# Substitutions in a nanobody designed against a HeH/LEM domain-containing protein

The target was a HeH/LEM domain-containing protein from Alcaligenaceae.

Target sequence: MKVTNPKPCLVNILVDGDYVRIGPDQSADVPEKAVAALIKAGVLVAAGGQHAQAGDDGPKDPADMRATELKAELDRLGVEYAGNASTEVLRSLYEAKLAEQAGQ

Starting nanobody, numbered sequentially rather than by an antibody scheme: QVQLQESGGGLVQAGGSLRLSCAASGTISSFLLTGWYRQAPGKEREFVATIFRSGRIYYADSVKGRFTISRDNAKNTVYLQMNSLKPEDTAVYYCAVRLTYLDLPPYWGQGTQVTVSS

Predicted starting complex, target first:
């Protein structure tokens, strides 16, 4: 699917172990599963799709994410979790992964 | 543009303590996370501790109970209190920030050397 970066900063997307870089106002064709959470968060805009209020709220803070949103991000990052894990456990796994990735 | 400056490194005997500081040029409370990472000679850079914008804190298993991360928003500074230091803690310690949860490169400080002698 085609997506556009509406932000004034560079967006990197992990696709099959490689990063796809999308500059400000630039577009790229990417697998839908790679960007579904980013489109929902308003970071990227699907071509011809509705704008998800990007720029007003910005990307959703992990502190404000619901369990379904956390599971989607953990799935994207390849992090395993118990199906009955609490929202706080899911949040901890996601934030721990973000912390580890900052070191890479 | 974010600039980070680490300080507080040095030479200390095993069992000793040091406090590292990371001063930021931006508003540190607005960053998604601020954290400490370290690299020993011949090894990959590894995660040590982070503090998220929300105030949630994460530690590597190797430092839990010995290291404490804290943040002073008024001074725009993040601290790492290192207690019960071991020779294996010897490394260059880096401060890093991520502005968002996106897969963007973090901003890095220059690093401060911590050496723990036996």
């Amino acid at each position: 699917m085609k997506v556009t970066n509406p932000k004034p900063c560079l967006v990197n997307i992990l696709v099959d172990g490689d990063y796809v870089r999308i500059g400000p106002d630039q577009s790229a064709d990417v697998p839908e599963k790679a960007v579904a959470a980013l489109i929902k968060a308003g970071v990227l805009v699907a071509a011809g799709g509705q704008h998800a209020q990007a720029g007003d709220d910005g990307p959703k803070d992990p502190a404000d994410m619901r369990a379904t949103e956390l599971k989607a991000e953990l799935d994207r990052l390849g992090v395993e979790y118990a199906g009955n894990a609490s929202t706080e456990v899911l949040r901890s796994l996601y934030e721990a992964k973000l912390a580890e990735q900052a070191g890479q | 543009q974010v600039q980070l400056q680490e300080s507080g490194g040095g030479l200390v005997q095993a069992g000793g303590s040091l406090r590292l500081s990371c001063a930021a040029s931006g508003t540190i409370s607005s960053f998604l996370l601020t954290g400490w990472y370290r690299q020993a000679p011949g090894k990959e850079r590894e995660f040590v501790a982070t503090i998220f914008r929300s105030g949630r804190i994460y530690y590597a298993d190797s430092v839990k109970g010995r290291f404490t991360i804290s943040r002073d928003n008024a001074k725009n500074t993040v601290y790492l209190q290192m207690n019960s230091l071991k020779p294996e803690d010897t490394a260059v310690y880096y401060c890093a920030v991520r502005l968002t949860y996106l897969d963007l490169p973090p901003y890095w400080g220059q690093g401060t050397q911590v050496t723990v002698s036996s």

All structures and binding outcomes described here were computational predictions, not measurements.

## 1. Variant R56W

In CDR2 of the starting binder, Arg56 formed a salt bridge with the target's Glu95 and lay against Ala63 and the similarly charged Arg91. The substitution R56W was predicted to bind worse, so the starting design was retained.

No reliable binding pose emerged. Tryptophan removed a possible repulsion from Arg91, but the lost attraction to Glu95 probably mattered more.

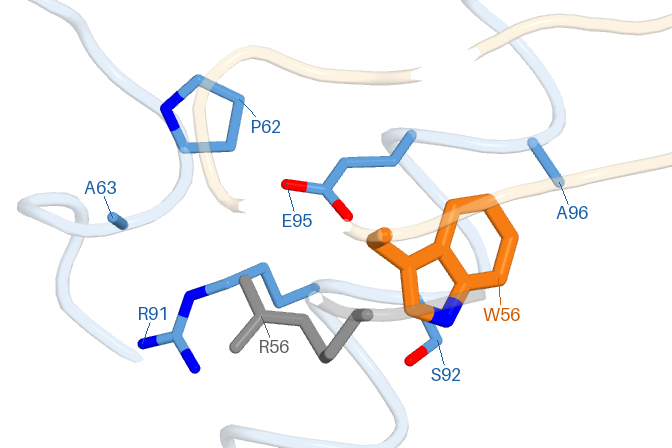
R56W, with the old side chain in gray, the new one in orange and target residues, including Ala63, Arg91 and Glu95, in blue. Only one of the repeated predictions is pictured each time, with dashes for its possible hydrogen bonds; some don't hold up in repeat predictions, and the text doesn't count them.

## 2. Variant R98V

R98V placed a small hydrophobic residue in CDR3, where Arg98 had rested on the target's helical Ala102. This variant ranked better and became the best design so far.

Val98 only grazed Ala102, and the binder shifted. Its framework Arg45 gained a hydrogen bond to the backbone of target Gly103, while its Leu33 and Trp108 lost contact with Leu98 and Ala102, respectively. The benefit may have come from removing a bulky, charged group from a nonpolar patch.

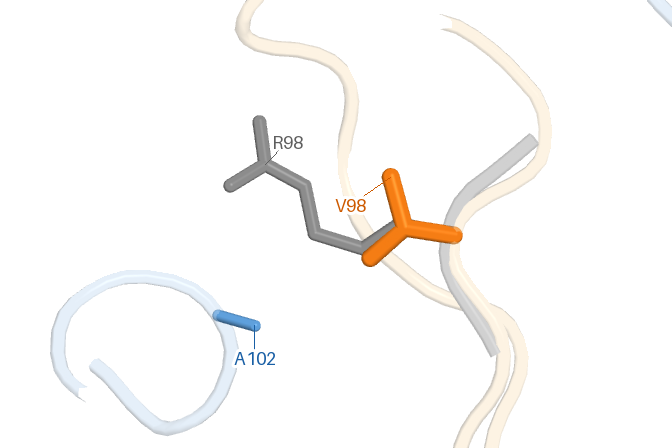
R98V beside target Ala102, with the old binder superimposed on the new pose.

## 3. Variant Y58I

Tyr58 in CDR2 covered Ser92, Glu95 and Ala96 on a target helix and was hydrogen-bonded to Glu95. Replacing it with isoleucine was expected to hurt binding, and tyrosine was kept.

The complex could not be modelled with confidence. Isoleucine has neither a broad ring nor a hydroxyl, so both packing and hydrogen bonding plausibly suffered.

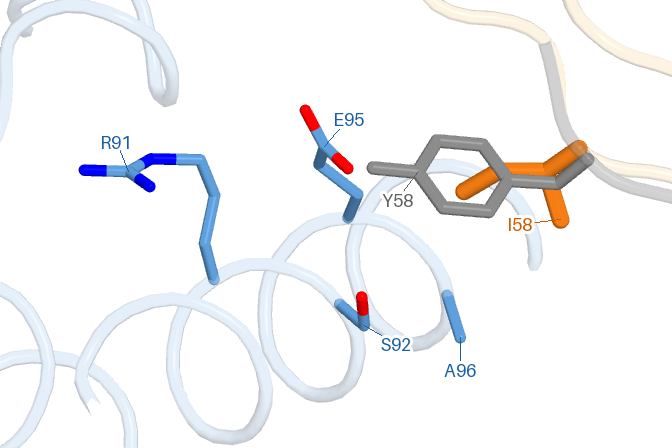
Y58I with target Arg91, Ser92, Glu95 and Ala96.

## 4. Variant F52Y

F52Y added a hydroxyl to the CDR2 ring that contacted the target's Glu95 and Leu98. The ranking was essentially unchanged, and Phe52 stayed.

Tyr52 remained against Glu95 and hydrogen-bonded to its backbone, but no longer packed against Leu98. Elsewhere, binder Tyr101 reached target Asp61. These gains and losses may have cancelled.

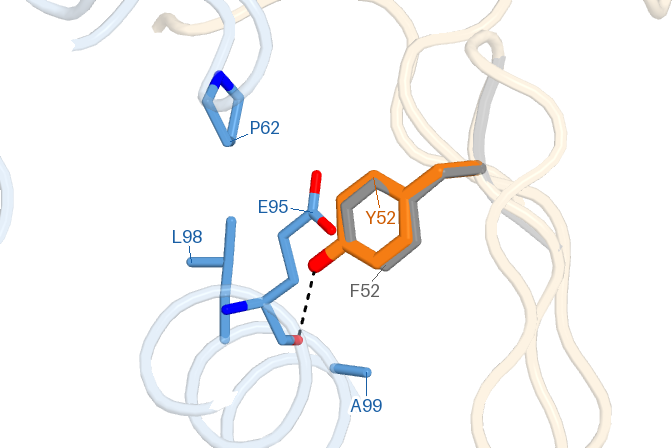
F52Y near target Glu95 and Leu98, with the old binder overlaid on the new pose.

## 5. Variant Y101R

In the best design so far, CDR3 residue Tyr101 touched the target's Pro59 and Tyr94, with a hydrogen bond to the latter. With arginine in its place, the nanobody was predicted to bind better, and Y101R was carried forward alongside R98V.

In a shifted pose, Arg101 preserved the bond to Tyr94, added one to the backbone of Lys60 and formed a salt bridge with Glu73. It also lay against Pro62, Met65 and Tyr94. Arginine probably suited this part of the target because its long stem could follow a nonpolar surface while its charged tip reached an acid.

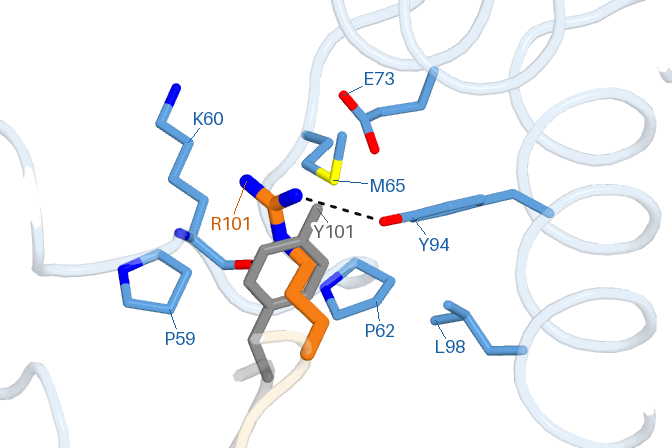
Y101R among target Lys60, Pro62, Met65, Glu73 and Tyr94.

## 6. Variant S54Y

Ser54 in CDR2, which made only glancing contact with target Ala63, was enlarged to tyrosine. Predicted binding remained about the same, and the substitution was not adopted.

Tyr54 spread across the target's Asp61, Pro62, Ala63 and Glu95 and hydrogen-bonded to Glu95. As the pose moved, binder Leu102 and Leu104 met target Leu38 and Gln101, respectively, while binder Tyr58 left Ser92. The contacts did not explain why this broader packing brought no benefit.

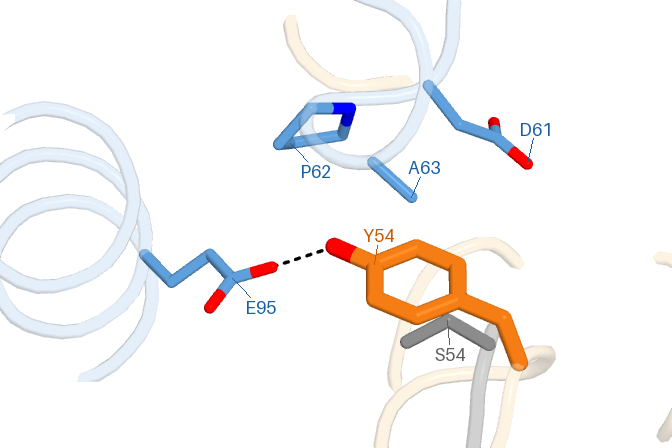
S54Y with target Asp61, Pro62, Ala63 and Glu95, the old binder being aligned to the new pose.

## 7. Variant Y58I

Y58I was next made in the binder carrying Arg101, where Tyr58 still lay on target Ser92, Glu95 and Ala96 and bonded to Glu95. It ranked far worse and was discarded.

Again, the binder's placement was uncertain. The interactions of Arg101 apparently could not compensate for losing the tyrosine.

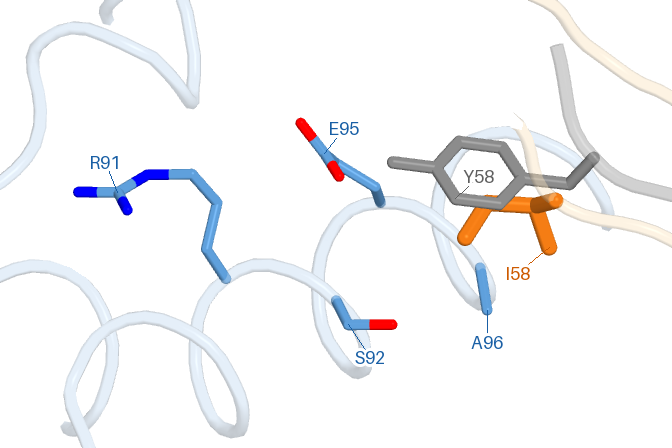
Y58I beside target Ser92, Glu95 and Ala96.

## 8. Variant R56Y

R56Y exchanged the CDR2 arginine, which paired with target Glu95 and leaned on Arg91, for a neutral aromatic residue. The change was expected to hurt binding severely, so Arg56 remained.

There was no dependable pose to inspect. Together with R56W, the result suggested that the salt bridge was valuable despite the neighbouring positive charge, although a poor fit of rigid rings could also have contributed.

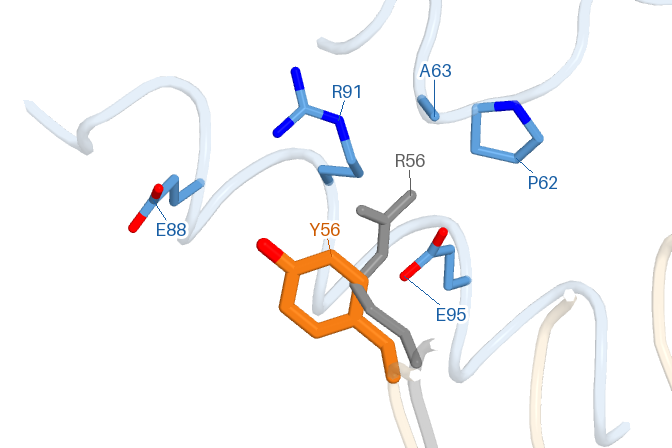
R56Y near target Glu88, Arg91 and Glu95.

## 9. Variant L102H

Leu102 in CDR3 sat against Pro59 in a target loop and was changed to histidine. The variant ranked about level with the best design so far, which kept its leucine.

His102 made the same contact, suggesting that this position could accommodate a more polar side chain of similar size.

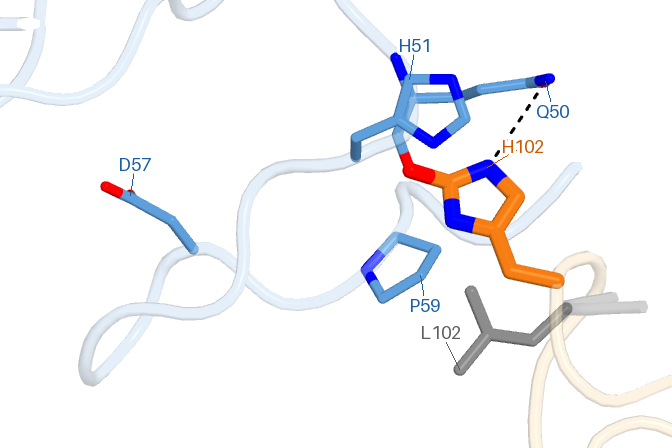
L102H with target Gln50, His51, Asp57 and Pro59.

## 10. Variant Y58M

Y58M introduced a flexible side chain where binder Tyr58 had hydrogen-bonded to target Glu95 and spanned Ser92 and Ala96. The resulting nanobody was predicted to bind far worse and was set aside.

Its docking could not be established reliably. Since unbranched methionine also fared poorly, the branching of isoleucine was unlikely to be the whole explanation for the earlier losses.

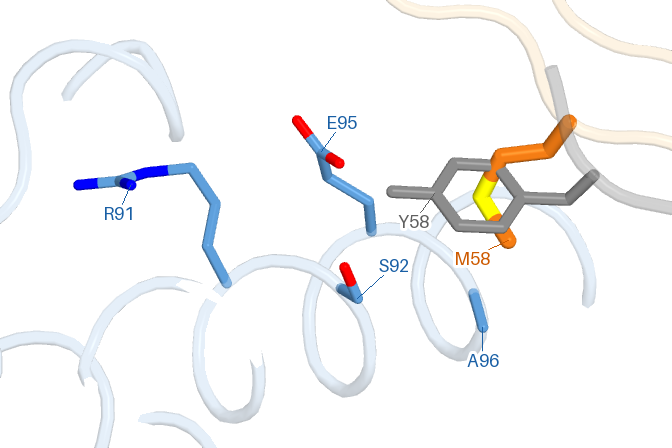
Y58M alongside target Arg91, Ser92, Glu95 and Ala96.

## 11. Variant F52I

Binder Phe52, by then resting only on target Glu95, was replaced with isoleucine. F52I ranked far worse and was not retained.

Ile52 still touched Glu95, although the pose shifted, so the contacts alone did not account for the loss. Because tyrosine had been tolerated, a flat aromatic ring may have helped to seat CDR2 against the helix.

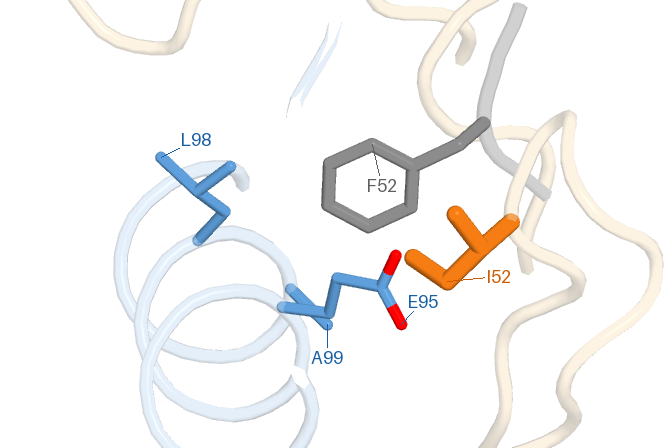
F52I beside target Glu95, Leu98 and Ala99.

## 12. Variant L33Y

Leu33 in CDR1 scarcely reached the target's Ala99. Its substitution with tyrosine was expected neither to help nor to hurt appreciably, leaving the best design so far unchanged.

Tyr33 contacted target Leu98, Ala99 and Ala102 in a shifted pose and hydrogen-bonded to the Leu98 backbone. The movement, or the cost of removing water from the hydroxyl, may have offset the added packing.

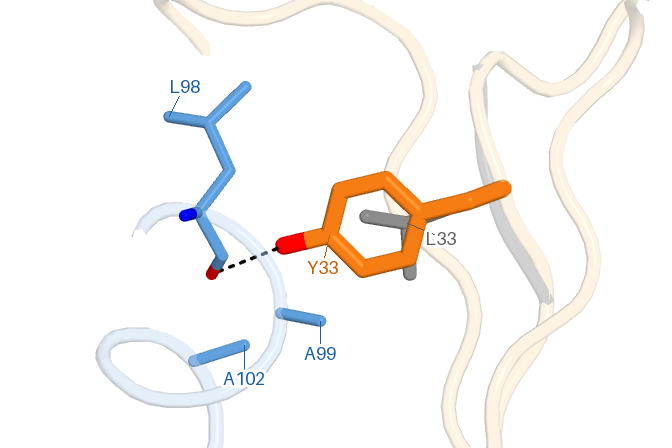
L33Y with target Leu98, Ala99 and Ala102, showing the old binder superimposed on the new pose.

## 13. Variant L33F

The same Leu33, with its marginal contact to target Ala99, was then changed to phenylalanine. This variant was predicted to bind better, and L33F joined R98V and Y101R.

Phe33 covered target Leu98, Ala99 and Ala102, restoring the Leu98 contact lost with R98V. Tyrosine had reached the same residues without benefit, which suggested that this nonpolar helical face preferred a ring with no polar group.

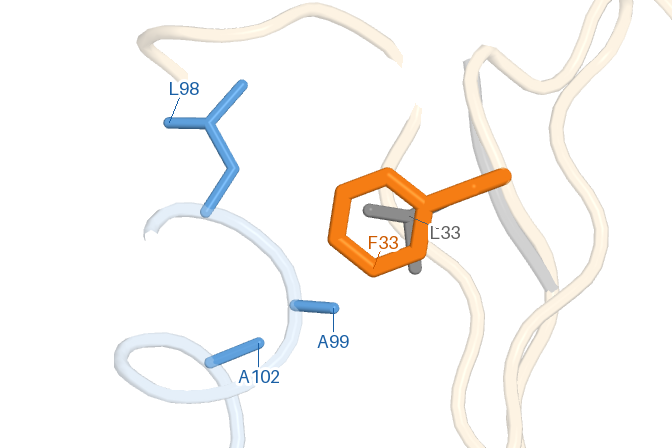
L33F with target Leu98, Ala99 and Ala102, showing the old binder overlaid on the new pose.

## 14. Variant Y58I

With Phe33 in place, Y58I again replaced the binder tyrosine that contacted target Ser92, Glu95 and Ala96 and bonded to Glu95. The ranking was far worse, and Tyr58 was preserved.

This time a pose was obtained, in which Ile58 touched Glu95 and Ala96 but lacked the Ser92 contact and the hydrogen bond. Binder Phe47 and Arg101 also lost packing against Glu100 and Pro62, respectively. New packing of binder Leu32 on Asp61 and Arg56 on Glu95 was apparently insufficient compensation.

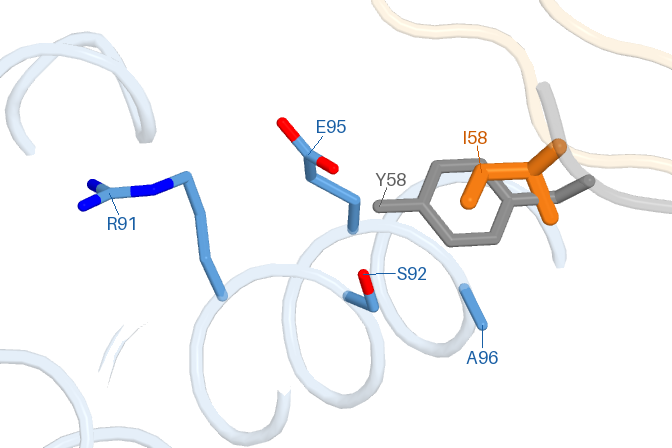
Y58I near target Arg91, Ser92, Glu95 and Ala96.

## 15. Variant R101L

R101L replaced the CDR3 arginine that paired with target Glu73, bonded to Tyr94 and the Lys60 backbone, and lay along Pro59, Pro62 and Met65. It was expected to hurt binding, and arginine was kept.

Leu101 touched target Lys60, Pro62 and Leu98 without making polar interactions. As arginine had also outranked tyrosine, its reach and charge probably mattered more than hydrophobic bulk.

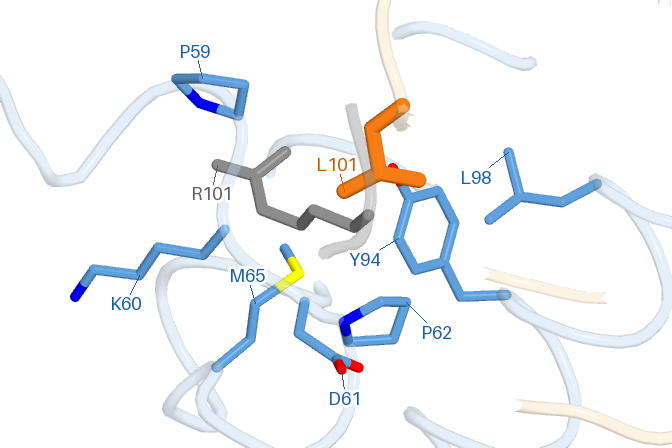
R101L among target Lys60, Pro62, Met65, Tyr94 and Leu98.

## 16. Variant L32F

Leu32 in CDR1, which rested on the target's Pro62, was enlarged to phenylalanine. The variant ranked worse and was dropped.

Phe32 kept Pro62 and added target Leu98, but binder Arg101 lost its contact with Met65. The ring may have crowded the arginine, which shared the surface around Pro62.

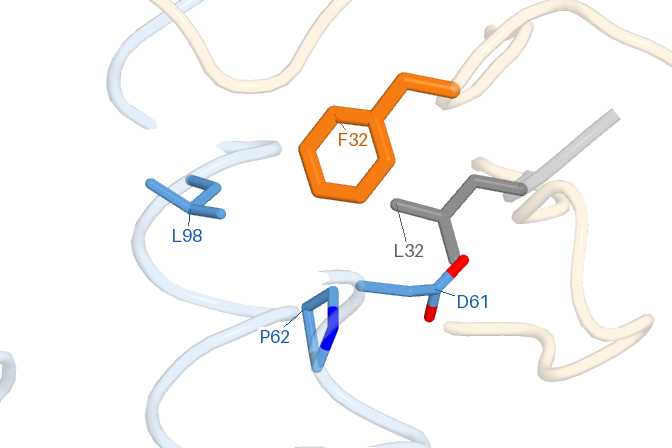
L32F beside target Asp61, Pro62 and Leu98.

## 17. Variant Y107W

Y107W altered a CDR3 residue that had no consistent contact with the target. The nanobody was predicted to bind about as well as before, and Tyr107 was retained.

Although the pose shifted, Trp107 likewise found no stable partner, as might be expected for a position outside the interface.

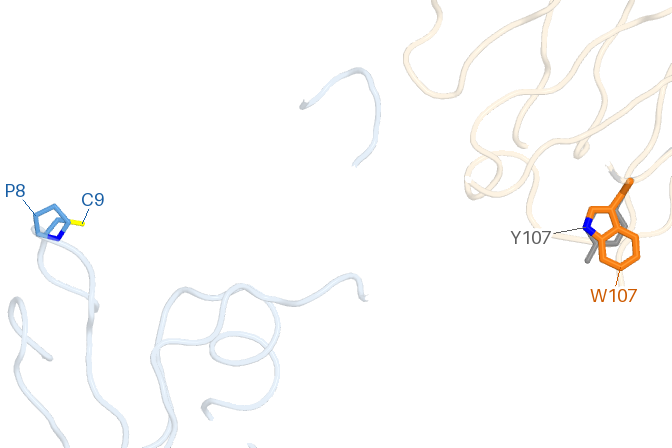
Y107W with target Pro8 and Cys9.

## The final design and the target's preferences

The best design overall combined L33F, R98V and Y101R. It ranked far better than the starting nanobody, and its interface was predicted with moderate confidence.

Final sequence: QVQLQESGGGLVQAGGSLRLSCAASGTISSFLFTGWYRQAPGKEREFVATIFRSGRIYYADSVKGRFTISRDNAKNTVYLQMNSLKPEDTAVYYCAVVLTRLDLPPYWGQGTQVTVSS

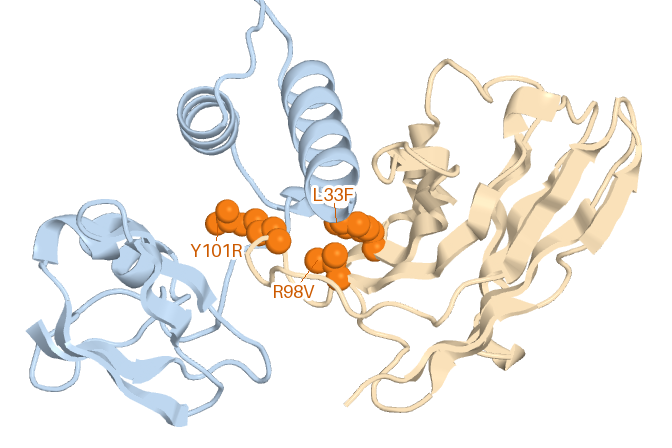
The final complex, with the target in pale blue, the binder in pale orange and side chains differing from the start as orange spheres.

The predictions favored a binder that engaged both the target helix around Glu95 and the region around Pro62. CDR2 appeared to anchor the helix through a positive charge at position 56, tyrosine at 58 and an aromatic ring at 52. Farther along, target Leu98, Ala99 and Ala102 were best matched by phenylalanine at binder position 33, with a small, neutral valine preferred to arginine at binder position 98. Framework residues Tyr37, Arg45, Phe47 and Trp108 also contacted this end of the helix, but were not varied.

Around Pro62, the predictions favored arginine at binder position 101, where it could reach target Glu73, and leucine over phenylalanine at 32. The substitutions tried at binder positions 54, 102 and 107 made little difference. By these predictions, the changes to avoid were aliphatic residues at 52 or 58, aromatic residues at 56, loss of the charge at 101 and extra bulk at 32.